Fitting a nanobody to the mixed surface of YbaY

Charged and greasy side chains ask different things of a binding partner. A charge gives up water reluctantly and needs a polar replacement, while a hydrophobic patch needs a close-fitting cover. The site considered here, on the lipoprotein YbaY from Saezia sanguinis, mixes both kinds across its strands and loops, and a 122-residue nanobody has to accommodate them together.

The target sequence: MMKKLLGLFFVALFMSACGTMSQNSTLSGEVYYNDRSALPMGATLTVTLMDESDNRDVSTALSHASYEIKHQVPLPFVLSYDSTKLRAGNTYVLDAKIEYQGKLLYATRERAKVNLDGGSKTGIRVEVVKVY

The starting nanobody: DVQLVESGGGSVQAGGSLRLSCAASGRTDSIDTMAWFRQAPGKEREFVVAIRLPFESTSYADSVKGRFTISVDNAKDTVYLQMNSLKPEDTAVYYCAARDRHSIGGLNYDYWGLGTQVTVSS

Modelled complex:
Amino acid sequence: MMKKLLGLFFVALFMSACGTMSQNSTLSGEVYYNDRSALPMGATLTVTLMDESDNRDVSTALSHASYEIKHQVPLPFVLSYDSTKLRAGNTYVLDAKIEYQGKLLYATRERAKVNLDGGSKTGIRVEVVKVY
Amino acid sequence: DVQLVESGGGSVQAGGSLRLSCAASGRTDSIDTMAWFRQAPGKEREFVVAIRLPFESTSYADSVKGRFTISVDNAKDTVYLQMNSLKPEDTAVYYCAARDRHSIGGLNYDYWGLGTQVTVSS
């Protein structure tokens, strides 16, 4: 009985492992800036999760989200990403931009490093600065 | 779309200097990164340097740090590469590349020039 059950369990684990390797993970936090300017309604926030671990400085976007702005900073975001695309030892960063009518208003000065391999995946704070 | 045209390539002896230019035209107002890559015969294309806009933060390959300097003009439509203390291993075709800030899931660099030859002799 136990060996038959263990055999079925191994088959189920194998199939579950395949499904699990397809599952998305989430990363969440807020975008903010420190100046006193209000954002125009209808501005758009875009947050991008990137893999920056190429010594050729080539970045690959893993995920992004875009939001029409309905309120002022801080601006919440949630990203879903495919965790099977993560490589051990790679550097992952967040980039954020706020645009209005095609004009860039705010952007990250330096992309924010995130630890997807053991760090907190909630409450991430991303600073943007005025570019106009 | 965006067109990139390199210029300033040529032949120089080791220890010499060259300055490359890359002029961007077309819909350039959304370009967030401009970069130089190079490819020597029989080798893969390799990253040289990038400048991210609008803050002009730079990243250099280790092999060129201290010898090469990237800059942009005031309109941010032309990028320059000042190459000093050139070595024979710097011989390559140099390509200008640019990234659109709206291109998230595609190629890392959306636009490429045709390249300019740099030859450094002993």

Residues are numbered sequentially along each chain, without an antibody numbering scheme. All structures and binding effects described here are inferred by computation, not observed in experiments. Each trial mutates the parent, meaning the best design so far, and is compared with it.

1. The first trial combines Asp32→Pro in the binder's CDR1 loop with Ile104→Asn, Asn108→His and Tyr109→Thr in CDR3. Asp32 forms a salt bridge with target Lys97 and Ile104 rests against target His64, while Asn108 and Tyr109 only graze target Ser59 and Asp57. The variant is predicted to bind far worse, and it has no reliable placement on the target. Losing a charge pair and a hydrophobic contact together could explain this, but no single mutation can be blamed.

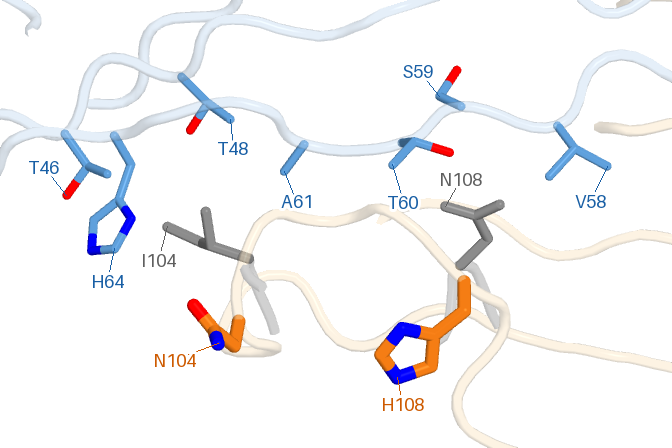
Ile104→Asn and Asn108→His, overlaid on the parent's pose near target Ser59 and His64, with old side chains gray, new ones orange and target residues blue. Only one of the repeated predictions is pictured each time, with dashes for its possible hydrogen bonds; the text goes by what most predictions agree on, which may be fewer bonds.

2. Phe55→Ile changes a CDR2 residue that lies across target Ala107, Thr108, Arg109, Val129 and Val131. This scores far below the parent, and the model cannot settle on a binding geometry. Isoleucine is still hydrophobic, but its smaller, branched shape probably cannot cover the patch as a flat ring does.

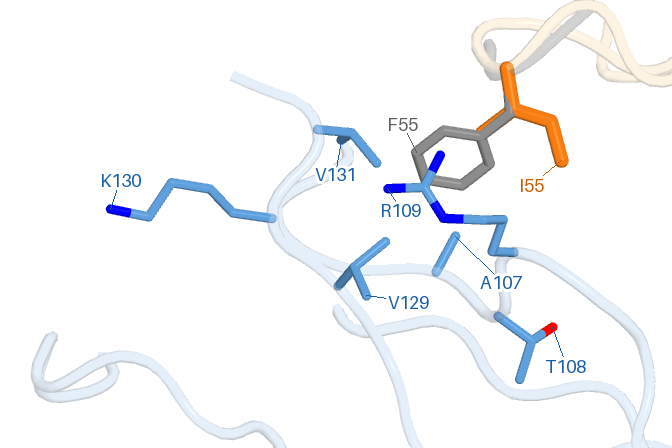
Phe55→Ile, overlaid on the parent's pose beside target Ala107, Arg109, Val129 and Val131.

3. Arg101→Lys keeps a positive charge in CDR3. The arginine lies along target Lys97, Glu99 and Leu104, forms a salt bridge with Glu99 and hydrogen-bonds to the backbone of target Gly102. The swap is predicted to destabilize the complex severely, leaving no dependable pose. Charge alone is evidently insufficient, perhaps because lysine lacks arginine's broad, flat end.

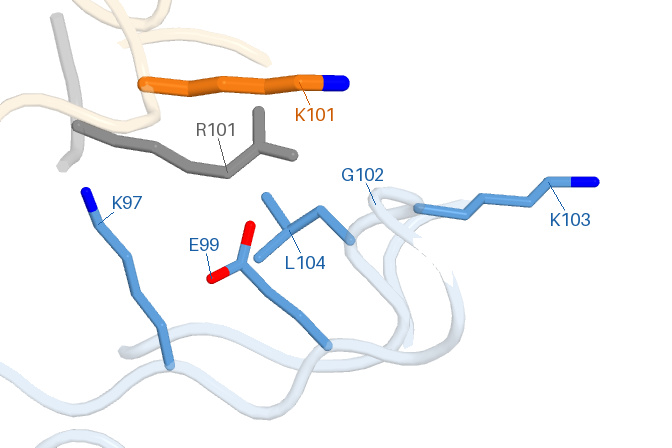
Arg101→Lys with target Lys97, Glu99, Gly102 and Leu104.

4. Ser57→Asp in CDR2 comes with Ile104→Leu, Gly105→Glu and Gly106→Ser in CDR3. Of the old residues, only Ile104 has a steady contact, with target His64. The combination is predicted to bind better and becomes the parent. Binder Leu104 keeps the His64 contact, Glu105 joins it there, and Ser106 brushes target Thr60, while binder Asp57 has no lasting partner. Replacing two glycines may stiffen the loop as well as add surface, though the gain belongs to the set as a whole.

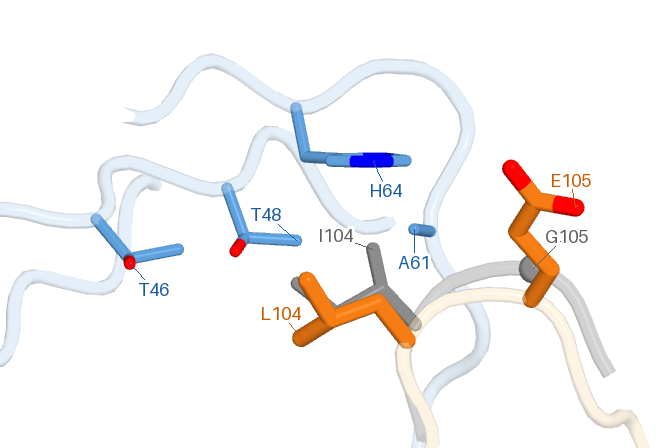
Ile104→Leu and Gly105→Glu near target Thr46, Thr48, Ala61 and His64.

5. This trial makes four CDR3 mutations: Arg101→Thr, His102→Phe, Leu107→Met and Tyr109→Arg. Arg101 and His102 both bond to target Glu99, Leu107 leans on target Thr60, and Tyr109 skims target Val58. The result scores far below the parent, with no trustworthy docking arrangement. A short threonine probably cannot span what Arg101 covers, and phenylalanine's ring cannot replace histidine's hydrogen bond, but the other two mutations may also contribute.

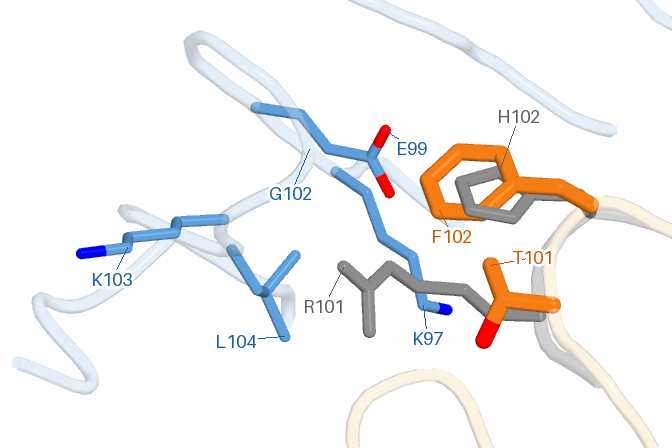
Arg101→Thr and His102→Phe, overlaid on the parent's pose near target Lys97, Glu99 and Gly102.

6. Leu104→Tyr, Glu105→Ser and Leu107→Lys alter the CDR3 stretch in which the first two residues meet target His64 and the third meets target Thr60. Predicted binding is about the same, and the parent is retained. Tyr104 reaches target Thr46 as well as His64, while Ser105 and Lys107 make no steady contacts. The larger ring may offset those losses, or this stretch may simply be tolerant.

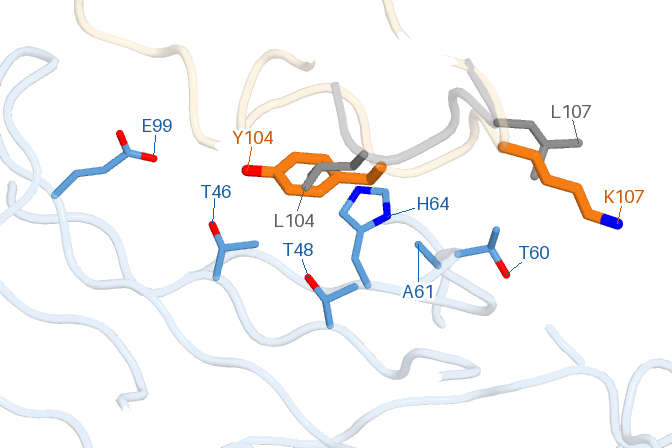
Leu104→Tyr and Leu107→Lys near target Thr46, Thr60 and His64.

7. Pro54→Val in CDR2 is combined with Arg101→Trp and His102→Arg. The proline touches target Val131, and the other two supply the salt bridge and hydrogen bond to target Glu99. Together they are predicted to stabilize the complex, and all three are carried forward. Val54 stays on Val131, Trp101 spreads over target Lys97, Glu99, Gly102, Lys103 and Leu104, and Arg102 takes over the hydrogen bond to the Gly102 backbone. Elsewhere, binder Arg52 moves away from the like charge of target Arg111 but nears target Arg56, and binder Glu105 leaves His64. The Glu99 salt bridge is thus dispensable in this combination, which suggests that broad coverage matters more than charge at binder position 101.

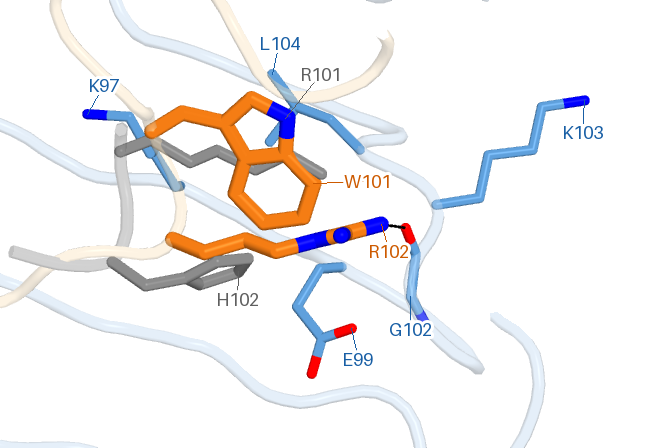
Arg101→Trp and His102→Arg with target Lys97, Glu99, Gly102, Lys103 and Leu104.

8. Asp32→Tyr replaces a CDR1 residue whose original salt bridge to target Lys97 has by now dwindled to a glancing contact. The variant scores above the parent and takes its place. Tyr32 settles against target Lys97, Leu104 and Ala107, and the ring probably suits their hydrocarbon portions better than a poorly paired carboxylate does. The binder also gains a contact from framework Phe37 to target Val58, and hydrogen bonds from Arg52 to the target Thr108 backbone and from its own Ser59 to target Asn55.

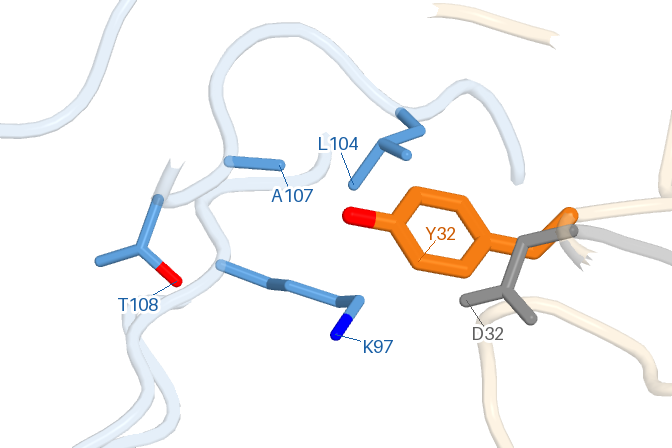
Asp32→Tyr with target Lys97, Leu104, Ala107 and Thr108.

9. Arg52→Trp puts an aromatic ring at another CDR2 position. The arginine lies against target Arg56 and Arg109, tolerating the nearby positive charge, and hydrogen-bonds to the backbone of target Thr108 and Arg109. The mutant is predicted to bind much worse, and its position on the target becomes uncertain. Those backbone bonds, which a bulky indole would struggle to reproduce, probably outweigh any repulsion.

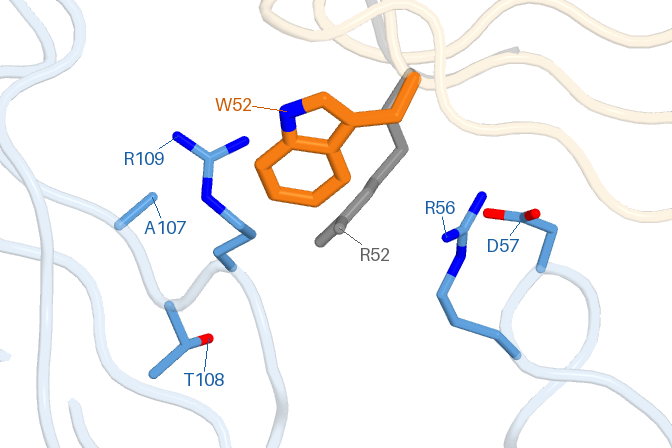
Arg52→Trp, overlaid on the parent's pose near target Arg56, Thr108 and Arg109.

10. Arg102→Ile changes the CDR3 residue that hydrogen-bonds to the backbone of target Gly102. It is predicted to destabilize the complex greatly. The pose shifts, Ile102 makes only slight contact with target Lys97, binder Tyr32 loses target Lys97 and Ala107, and binder Glu105 loses target Ala61. Both histidine and arginine offer a hydrogen bond from position 102, so a polar group here may help hold the nanobody in register.

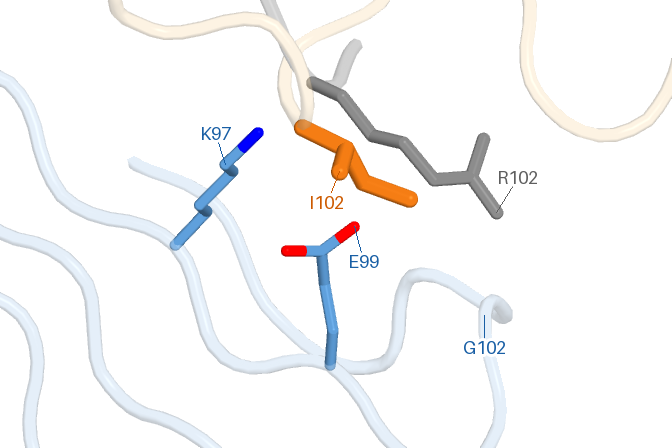
Arg102→Ile with target Lys97, Glu99 and Gly102.

11. Thr33→Asn, Phe55→Leu, Glu105→Leu and Tyr109→Ala span all three binding loops. Thr33 grazes target Asp57, Phe55 covers the patch around target Val129 and Val131, Glu105 sits against target Thr60 and Ala61, and Tyr109 hydrogen-bonds to the target Asp57 backbone. The set scores far below the parent and yields no credible pose. Trial 2 makes the loss of Phe55 a suspect, although this variant cannot separate the four effects.

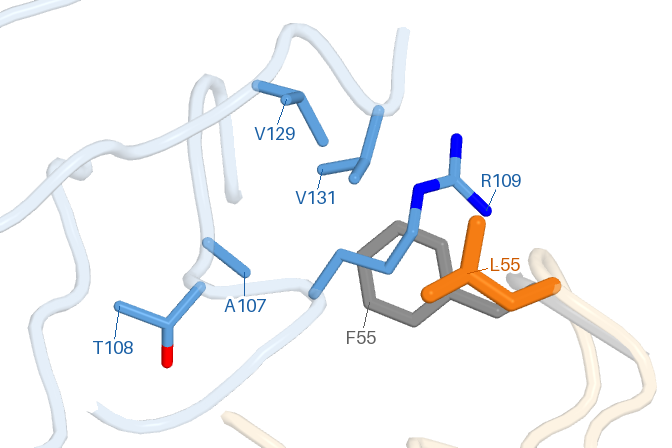
Phe55→Leu, overlaid on the parent's pose beside target Ala107, Arg109, Val129 and Val131.

12. Phe55→Leu now appears alone, at the residue covering target Ala107, Thr108, Arg109, Val129 and Val131. Predicted binding is far worse, again without a well-defined placement. This mutation could by itself account for trial 11. Since neither leucine nor isoleucine substitutes, the patch seems to need the ring's size and flatness.

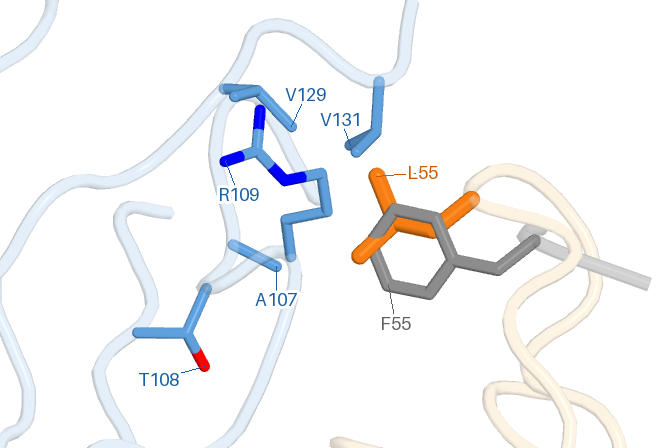
Phe55→Leu, overlaid on the parent's pose near target Thr108, Val129 and Val131.

13. Phe55→Glu is joined by Glu105→Asn and Leu107→Gln. Phe55 covers the same patch and Glu105 meets target Thr60 and Ala61. Leu107 touches target Val58 and Thr60 and shares a backbone-to-backbone hydrogen bond with target Ser59. The trio is predicted to destabilize the complex heavily, and no convincing pose emerges. Removing the ring and placing a charge against two valines is a likely cause, though the CDR3 mutations may add to it.

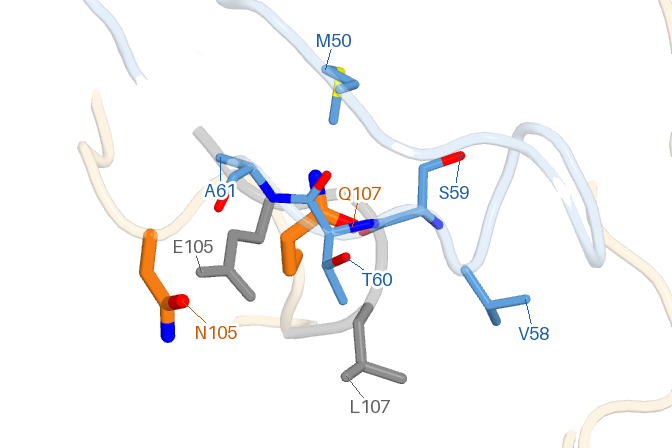
Leu107→Gln and Glu105→Asn, overlaid on the parent's pose near target Val58, Ser59, Thr60 and Ala61.

14. Thr33→Lys, Arg52→Ser and Val54→Leu come together. Thr33 is at the fringe of target Asp57, Arg52 bonds to the backbone of target Thr108 and Arg109, and Val54 touches target Val131. The variant scores well below the parent, by a large margin. Lys33 gains a salt bridge to target Asp57 but sits near the positive target Arg111, and Leu54 reaches target Leu104 as well as Val131. Ser52 has no steady contact, and binder Tyr32 loses all three of its partners. The new contacts apparently cannot repay these losses, which fits trial 9 without isolating Arg52.

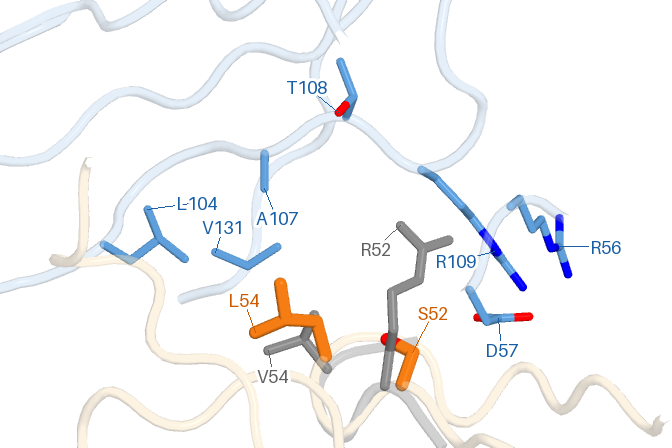
Arg52→Ser and Val54→Leu near target Arg56, Thr108, Arg109 and Val131.

15. Asp57→Gln neutralizes the binder's CDR2 aspartate, which in the current parent forms a salt bridge with target Arg56. The mutant is predicted to bind worse. Gln57 lies against target Arg109 and hydrogen-bonds to its backbone and to target Glu110, but binder Tyr32, Phe37 and Glu105 lose contacts with target Ala107, Val58 and Ala61, respectively. In this arginine-rich region, a negative charge is probably worth more than the neutral hydrogen bonds.

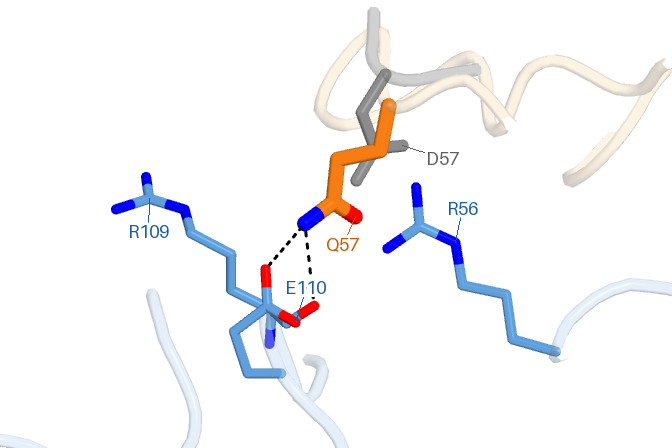
Asp57→Gln with target Arg56, Arg109 and Glu110.

The best design overall is the one from trial 8, carrying Asp32→Tyr, Pro54→Val, Ser57→Asp, Arg101→Trp, His102→Arg, Ile104→Leu, Gly105→Glu and Gly106→Ser. It is predicted to bind far better than the starting nanobody, and its interface is modelled with confidence.

The final sequence: DVQLVESGGGSVQAGGSLRLSCAASGRTDSIYTMAWFRQAPGKEREFVVAIRLVFEDTSYADSVKGRFTISVDNAKDTVYLQMNSLKPEDTAVYYCAARDWRSLESLNYDYWGLGTQVTVSS

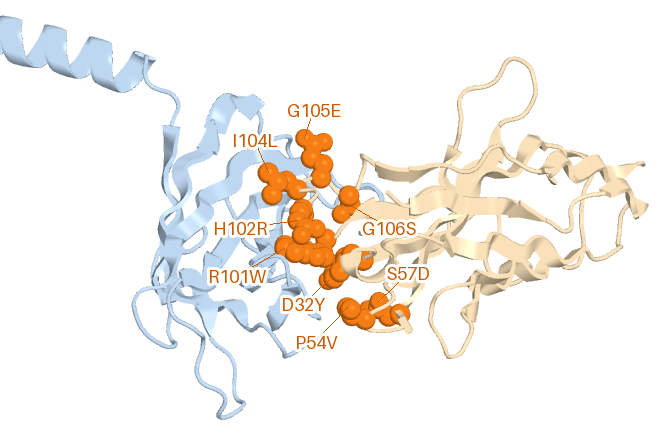
The final complex, with the target pale blue, the binder pale orange and side chains that differ from the start as orange spheres.

The predictions favor broad aromatic side chains at three binder positions: Phe55 over the target's Val129 and Val131 patch, and Tyr32 and Trp101 around target Lys97 and Leu104. They also favor specific polar partners, with binder Arg52 reaching the backbone of target Thr108 and Arg109, binder Arg102 reaching the Gly102 backbone, and binder Asp57 pairing with target Arg56. Binder residues 104 to 107 follow the target from Arg56 to His64, with Ser106 and Leu107 bonding to the Ser59 backbone, though positions 104, 105 and 107 tolerate one joint substitution. The changes to avoid, by these predictions, are aliphatic replacements for Phe55, lysine at 101, isoleucine at 102, and giving up Arg52 or the negative charge at binder position 57.